The target was a DUF4440 domain-containing protein from Microbacterium: MTNSEGRWTDEDTARAVFEALPEDHPCRAVRQFSNSILAEEDATALAELVTPEVLDDWGDFSSARRYFFDQAFSISTRSLRHREATDVAYVKLVPDDGIYLSEKPRQDMIGWVTLVWRPELGGWKLHCIGQPAPPHLLPRTAVAGEVPMGDNDEEVTLEQA

The starting binder was a nanobody: QVQLVESGGGLAKPGGSLRLSCVATGTDFYLSYMGWYRQAPGKDRELVAEIDFEGDANYADSVKGRFTISRDDAKNAVYLQMSDLKSEDTAVYYCNIGAGNYKGIFPPAENYWGQGTRVTVSS

Computed backbone of the complex, before any changes:
Amino acid sequence: MTNSEGRWTDEDTARAVFEALPEDHPCRAVRQFSNSILAEEDATALAELVTPEVLDDWGDFSSARRYFFDQAFSISTRSLRHREATDVAYVKLVPDDGIYLSEKPRQDMIGWVTLVWRPELGGWKLHCIGQPAPPHLLPRTAVAGEVPMGDNDEEVTLEQA
Amino acid sequence: QVQLVESGGGLAKPGGSLRLSCVATGTDFYLSYMGWYRQAPGKDRELVAEIDFEGDANYADSVKGRFTISRDDAKNAVYLQMSDLKSEDTAVYYCNIGAGNYKGIFPPAENYWGQGTRVTVSS
Repeated sequence: MTNSEGRWTDEDTARAVFEALPEDHPCRAVRQFSNSILAEEDATALAELVTPEVLDDWGDFSSARRYFFDQAFSISTRSLRHREATDVAYVKLVPDDGIYLSEKPRQDMIGWVTLVWRPELGGWKLHCIGQPAPPHLLPRTAVAGEVPMGDNDEEVTLEQA
Repeated sequence: QVQLVESGGGLAKPGGSLRLSCVATGTDFYLSYMGWYRQAPGKDRELVAEIDFEGDANYADSVKGRFTISRDDAKNAVYLQMSDLKSEDTAVYYCNIGAGNYKGIFPPAENYWGQGTRVTVSS
């Protein structure tokens, strides 16, 4: 049970945690993308989950499939929000490869998902995975201040002096 | 255009301390991964420490517990506090900032490097 508990218990636990998030929470959008990749949905289905302005940069999604299939991930259940652009969210992806002894994960193993709230497209859309994108480079259509923040949202914290 | 200026290098004795600074202009600094690398004579450049926009840091095993990376986004600066210096820490230290094109998945990043600051640890 101990060594197999993580796989079975993790999926049941993950589903319950994400289903408790608000329906339009950015972490749910990331989980939907991950689930679509793992269910091997076609590129047309995946294209609906990303910002259309950079669809060509996602290509045929083969790099995304390789990234998600080659590793197990922990998807954060908390989003980071930019205080001056609440229509932008950042969600951390951390490979679950068992090297989290007593230290923080290696930075070269962490992906940040940048999402944009696109109400005209039905919700949060993934823009990129990698380094978090600054808001002025994003295809934003929402009116500032009309995207609420809740219990699972934190402002982006700049390094404290 | 992106410019990085390192400072703070110099001569130290074993067990001593130095503080390196890197000031950046011309980029969206507060969302960037920033790092310190070093290159000893005849060796490849190696990562020493890196810090993300949350302030989470990683270190090479050889410096863990002795070096501390930090950032000050208001000053567009990243620092490396070096303590308990050893002769094997002798190298040119380079500041690095990666600025990606922020599209798709793990897009190629353009890496910016400073000119380097020399650290020499000798008795």

The site spanned helices, strands and loops. The binder's CDR2 loop lay against the target's Leu80, Trp112, Lys92 and the stretch from Lys104 to Gln107. CDR3 paired with the backbone of target Ile129 and reached Trp58 and Tyr67, while CDR1 sat near target Pro134. Residues are numbered sequentially along each chain, not by an antibody scheme. All structures and effects on binding came from computation rather than experiment.

The first mutant, Asn58→Ser, shortened a CDR2 side chain that hydrogen-bonded to the backbone of target Pro105. Predicted binding was essentially unchanged, and the starting design remained the incumbent, the design to beat. Serine made no lasting contact, which suggested that the bond was dispensable.

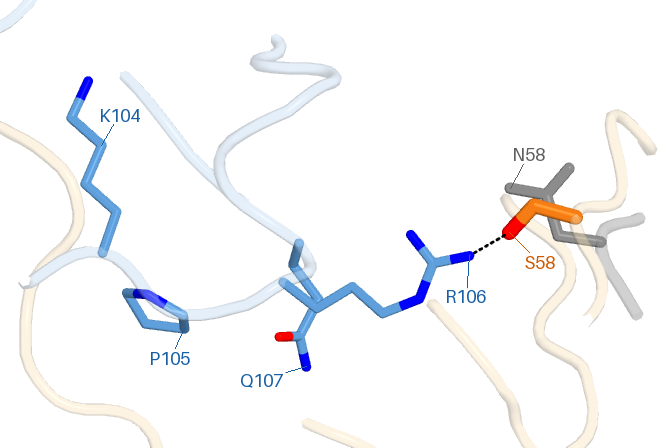
Asn58→Ser beside target Lys104 to Gln107, with the old side chain gray, the new one orange and target residues blue. The close-ups each come from a single predicted structure, whose polar contacts are dashed; the text follows the consensus of the predictions, so the two can differ.

Phe106→Asn replaced a CDR3 ring that rested on target Tyr67, Gly111, Ile129 and Gly130. The mutation was predicted to be tolerated, with no clear gain, and was not kept. Asparagine retained the backbone pairing with target Ile129, touched Cys128 and hydrogen-bonded to the Gln131 backbone, so polar contacts may have offset the lost packing.

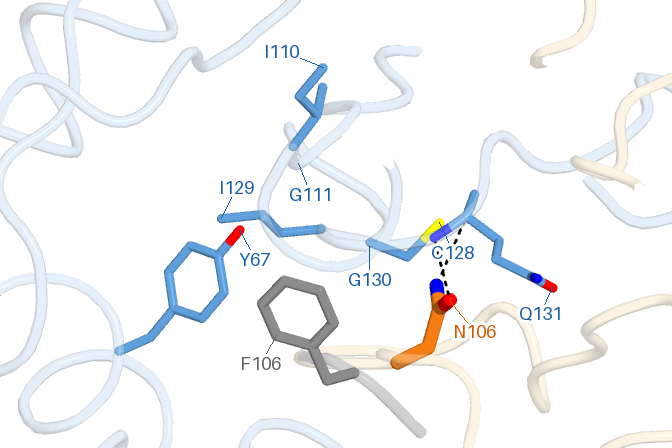
Phe106→Asn with target Tyr67, Cys128, Ile129 and Gln131.

Phe106→Leu was then combined with Tyr102→Arg. Binder Tyr102 had covered target Gln131 to Pro134 and Leu137, with a backbone hydrogen bond to His127. Predicted affinity fell sharply, and the pair was discarded. No reliable pose emerged, so contacts could not explain the loss, and neither mutation could be singled out.

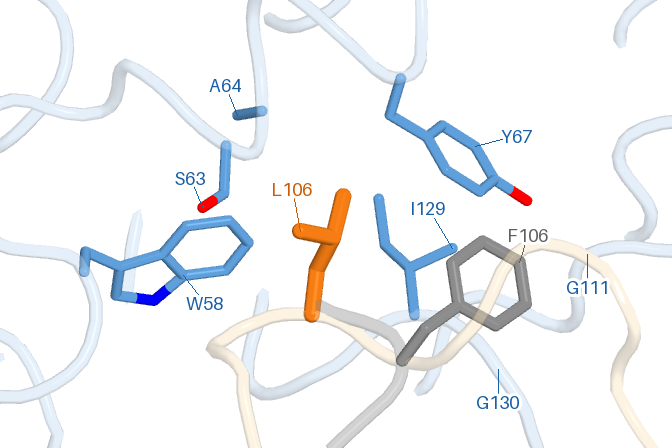
Phe106→Leu with target Trp58, Tyr67 and Ile129.

Glu54→Asp shortened a CDR2 acid that lay on target Leu80 and Trp112 and formed a salt bridge with Lys92. Predicted binding was greatly improved, and this mutant became the incumbent. Aspartate kept the same partners. Elsewhere, binder Glu50 gained a salt bridge to target Arg106, and binder Leu31 and Tyr33 met target Tyr90 and Asp108, respectively, although CDR3 gave up some contacts. Holding the same charge on a shorter arm probably let the neighbouring surfaces settle together.

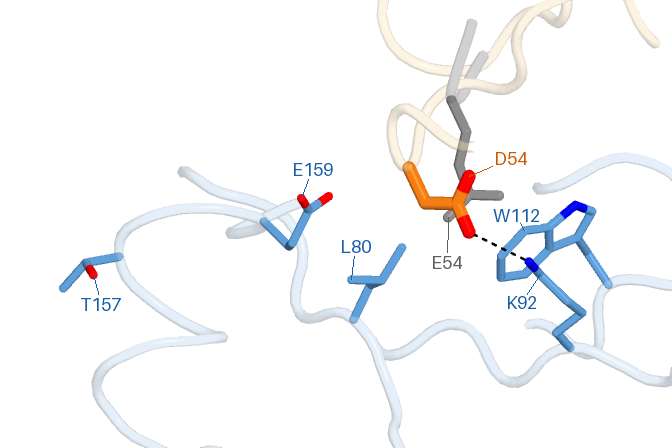
Glu54→Asp with target Leu80, Lys92 and Trp112.

Tyr102→Val removed the ring that now lay across target Pro132, Ala133, Pro134 and Leu137. The mutant underperformed badly in silico and was dropped. Valine reached only target Gly130, and the salt bridge to Arg106 was lost. A small branched side chain apparently could not replace the broad face that an aromatic ring offers to prolines.

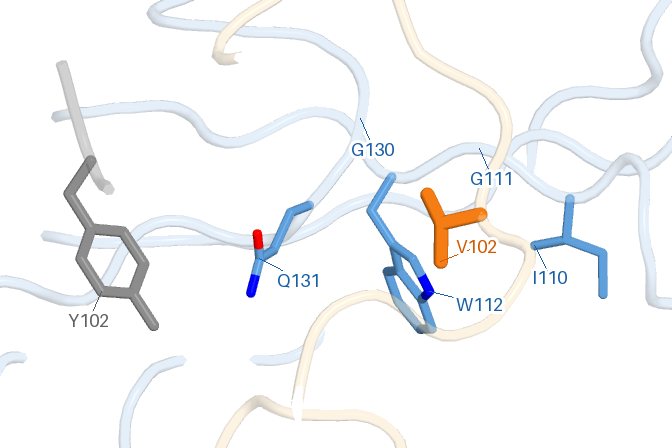
Tyr102→Val near target Gly130 and Gln131, with the old binder laid onto the new pose.

Phe106→Trp came together with Pro108→Gln. In the incumbent, the phenylalanine sat among target Trp58, Ser63, Tyr67 and Ile129, while the proline grazed Gln131. Predicted affinity rose, and both mutations were carried forward. Tryptophan kept the ring's partners and added contact with target Ala64 and a hydrogen bond to Ser63, whereas glutamine remained marginal. The larger ring with its NH donor was the likelier cause, although this mutant did not separate the two changes.

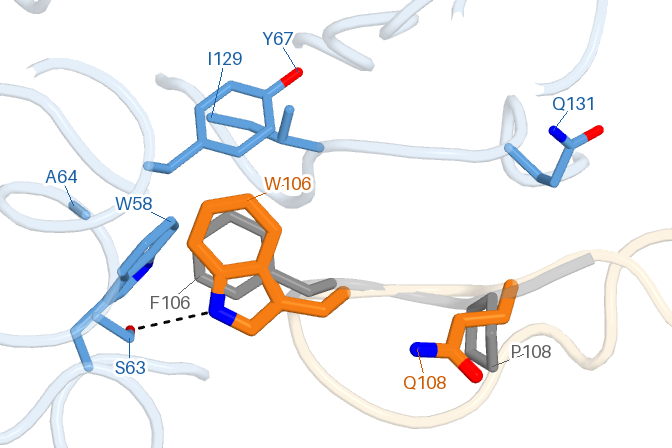
Phe106→Trp and Pro108→Gln with target Trp58, Ser63, Tyr67 and Gln131.

The next mutant joined Asp28→Glu, at a CDR1 position then without a stable partner, to Phe53→Tyr, at a CDR2 ring lodged against target Leu80, Tyr90, Trp112 and Pro132. The pair was predicted to be severely damaging and was rejected. Glutamate hydrogen-bonded to target His136 and tyrosine kept the ring's neighbours, but binder Leu31 lost target Pro132 and Ala133. A hydroxyl may have been costly in this largely nonpolar patch, but the contacts did not settle the cause.

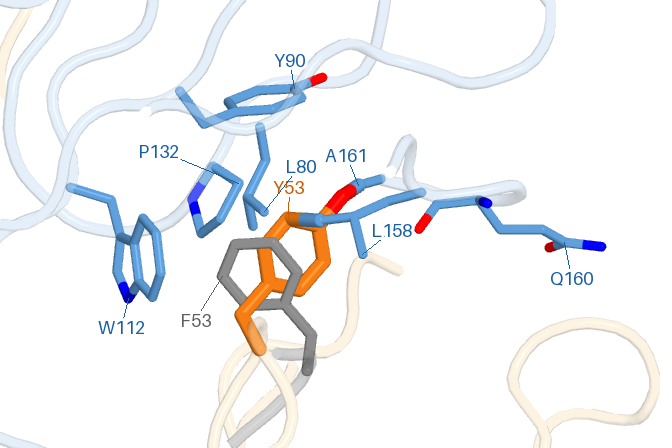
Phe53→Tyr with target Leu80, Tyr90, Trp112 and Pro132.

Ile51→Met altered a CDR2 residue that only brushed target Gln107. Predicted binding was reduced, so isoleucine stayed. Methionine found no steady partner, and binder Tyr33 lost target Asp108 and Gln131. The effect was presumably indirect, with isoleucine supporting the loop from within.

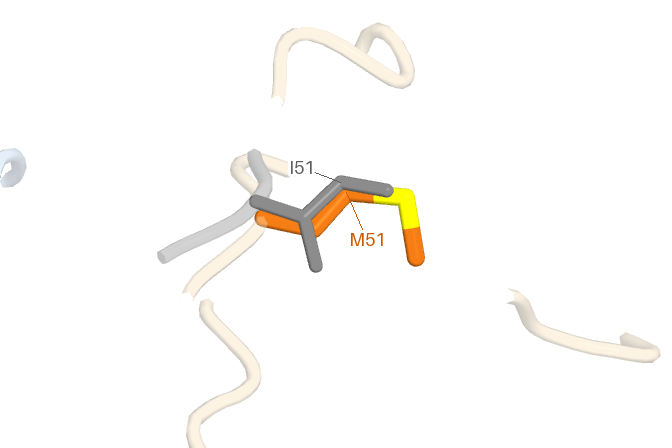
Ile51→Met, with no target residue near enough to draw.

Ile105→Asp changed a CDR3 residue that packed against target Val54, Asp57 and Trp58 and paired with the Ile129 backbone. Predicted affinity fell steeply, and the incumbent stood. The binder shifted, leaving aspartate against target Trp58 and hydrogen-bonded to the Ala64 backbone. That bond probably could not repay the cost of placing a charge on a nonpolar surface near another acid.

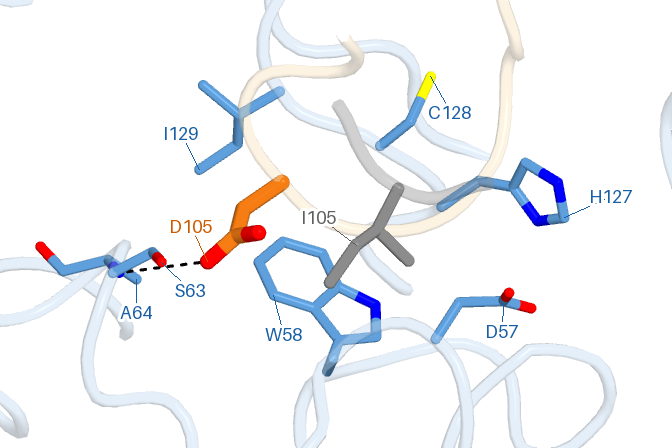
Ile105→Asp with target Asp57, Trp58, Ala64 and Ile129.

Tyr30→Glu and Gly104→Leu replaced a CDR1 ring resting on target His82 and a CDR3 glycine that skimmed Asp57 and Cys128. In silico the mutant underperformed by a wide margin, and neither change was kept. Glutamate scarcely reached target His82 and Arg83, while leucine leaned on Asp57. Lost aromatic packing or a strained CDR3 turn could each have been responsible.

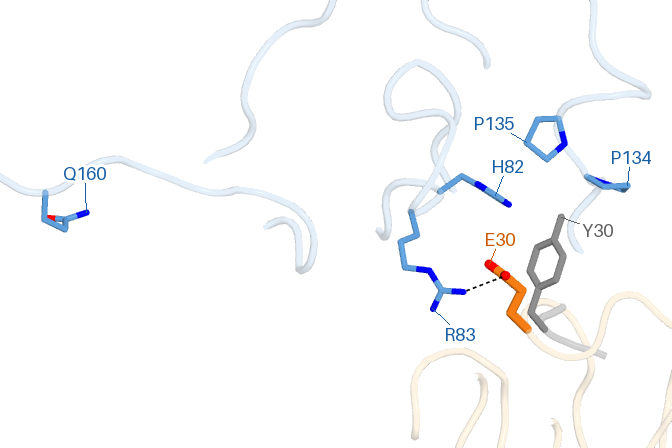
Tyr30→Glu with target His82, Arg83 and Pro134.

Leu31→Val trimmed a CDR1 side chain that touched target Tyr90, Pro132, Ala133 and Pro134. This was predicted to be highly damaging, and leucine was retained. Valine kept only Pro132 of those partners, though it gained a backbone hydrogen bond to target Gln131. The patch seemed to require reach as well as hydrophobicity.

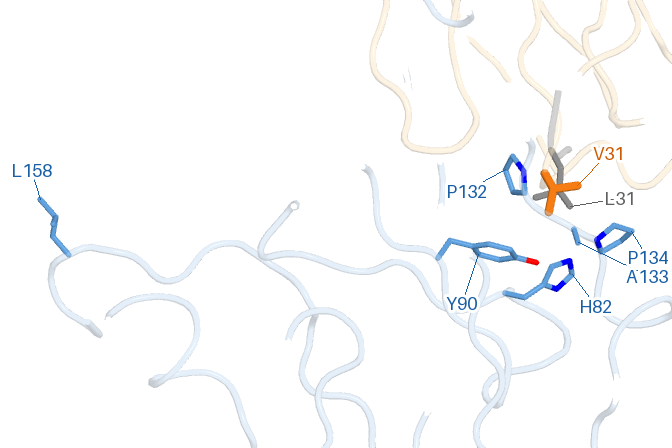
Leu31→Val with target Tyr90, Pro132, Ala133 and Pro134.

Pro107→Gly concerned a CDR3 residue that lay on target Cys128 and Gln131 and paired with the latter's backbone. Predicted affinity fell, and the mutation was set aside. Glycine made backbone bonds to target Ile129 and Gln131 but lost the packing. Its flexibility probably also raised the cost of ordering the loop.

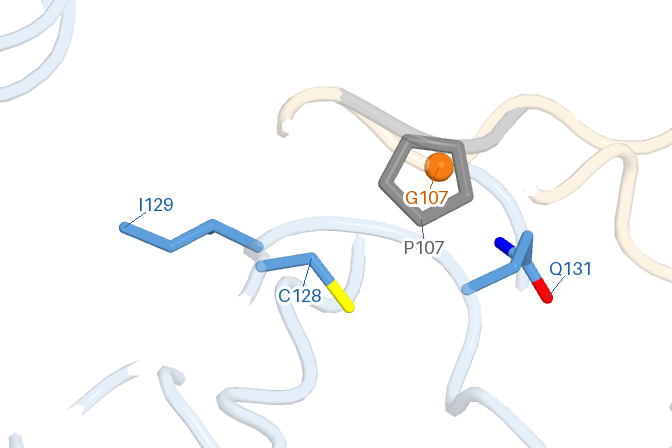
Pro107→Gly with target Cys128, Ile129 and Gln131.

Trp106→Val exchanged the indole that bonded to target Ser63 amid Trp58, Ala64, Tyr67 and Ile129. The mutant underperformed the incumbent in silico and was not adopted. Valine made only glancing contact with target Ile129. It seemed to supply neither a ring's packing nor the polar bonds that asparagine had made earlier.

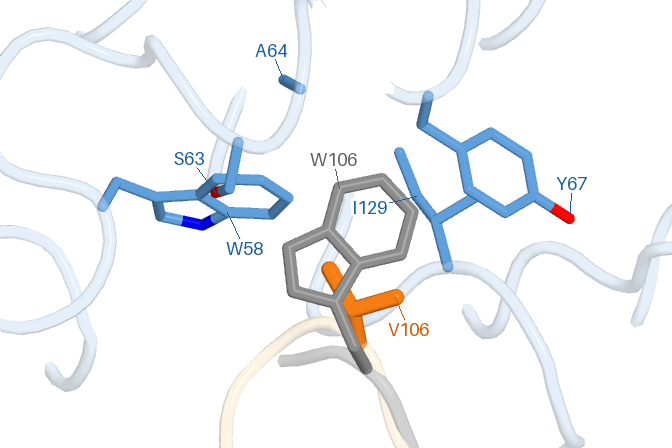
Trp106→Val with target Trp58, Ser63, Tyr67 and Ile129.

Tyr30→Asn, at the ring on target His82, was paired with Glu50→Arg, at the CDR2 acid that engaged target Arg106 and the Gln107 backbone. Predicted binding was reduced, leaving the incumbent in place. The pose moved, and neither new residue held a contact. Repulsion between the arginines was plausible, but its effect could not be separated from losing the tyrosine.

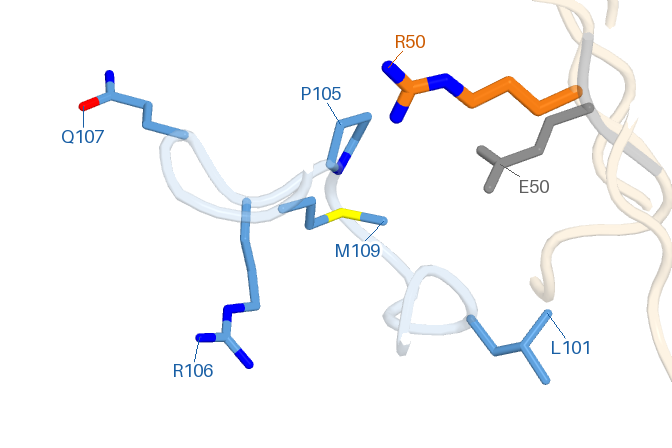
Glu50→Arg with target Leu101, Arg106 and Gln107.

Ile105→Pro and Trp106→Phe changed the adjacent CDR3 residues that both touched target Trp58. Together they were predicted to be damaging and were not retained. Proline preserved the backbone pairing with target Ile129 but lost Val54, while phenylalanine preserved the packing but lost the hydrogen bond to Ser63. Either loss might have mattered.

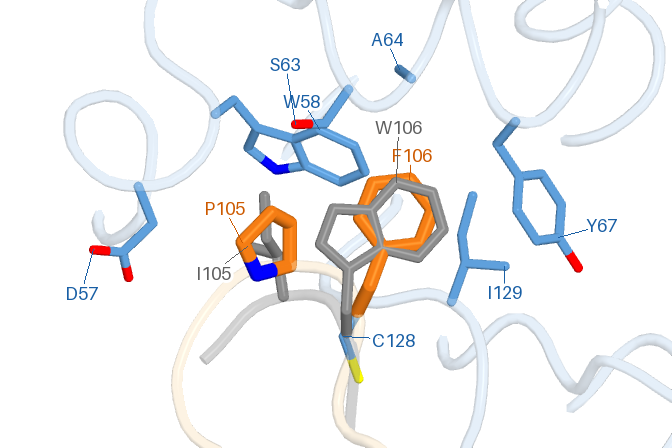
Ile105→Pro and Trp106→Phe with target Asp57, Trp58, Ser63 and Ile129.

Tyr59→Gln replaced a CDR2 residue in faint contact with target Leu101 and Ser102. Predicted binding was about the same, and the incumbent was kept. Glutamine was equally peripheral, suggesting that the ring contributed little.

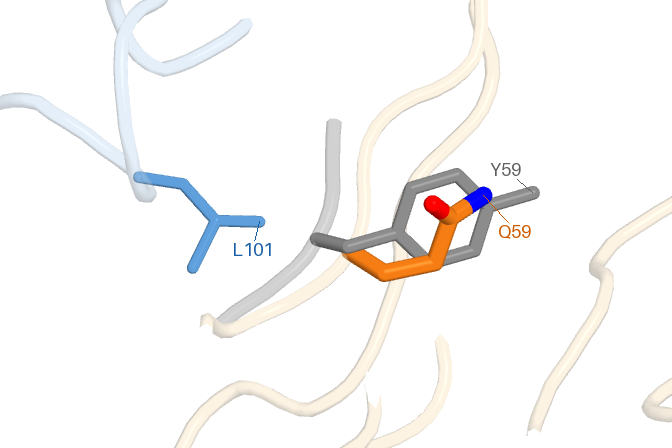
Tyr59→Gln beside target Leu101.

The best design carried Glu54→Asp, Phe106→Trp and Pro108→Gln, had a confidently modelled interface, and far outperformed the start in silico: QVQLVESGGGLAKPGGSLRLSCVATGTDFYLSYMGWYRQAPGKDRELVAEIDFDGDANYADSVKGRFTISRDDAKNAVYLQMSDLKSEDTAVYYCNIGAGNYKGIWPQAENYWGQGTRVTVSS

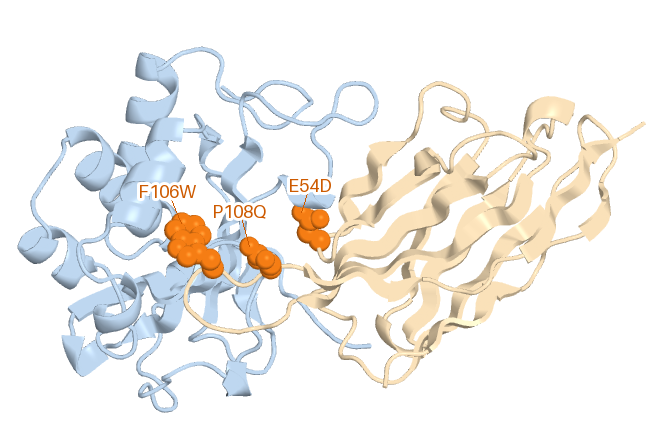
The final complex, with the target pale blue, the binder pale orange and side chains that differ from the start as orange spheres.

Against this target, the predictions favored an acidic CDR2 flanked by closely fitted nonpolar side chains. The binder's short Asp54 and its Asp56 faced target Lys92, Asp56 also met Lys104, and binder Glu50 faced target Arg106. The target's Pro132 to Pro134 stretch was best served by the reach of binder Leu31 and the ring of Tyr102. The binder's Phe53 and Tyr30 also appeared worth keeping, though they, like Glu50, were changed only in double mutants. In CDR3, the preferred arrangement was hydrophobic Ile105 and rigid Pro107, both paired with the target backbone, around a residue 106 able to pack or hydrogen-bond, with tryptophan doing both.

Binder positions 58 and 59 tolerated the polar replacements tried. The predictions disfavored valine at 31, 102 or 106, an acid at 105, glycine at 107, methionine at 51 and, less certainly, a positive charge at 50.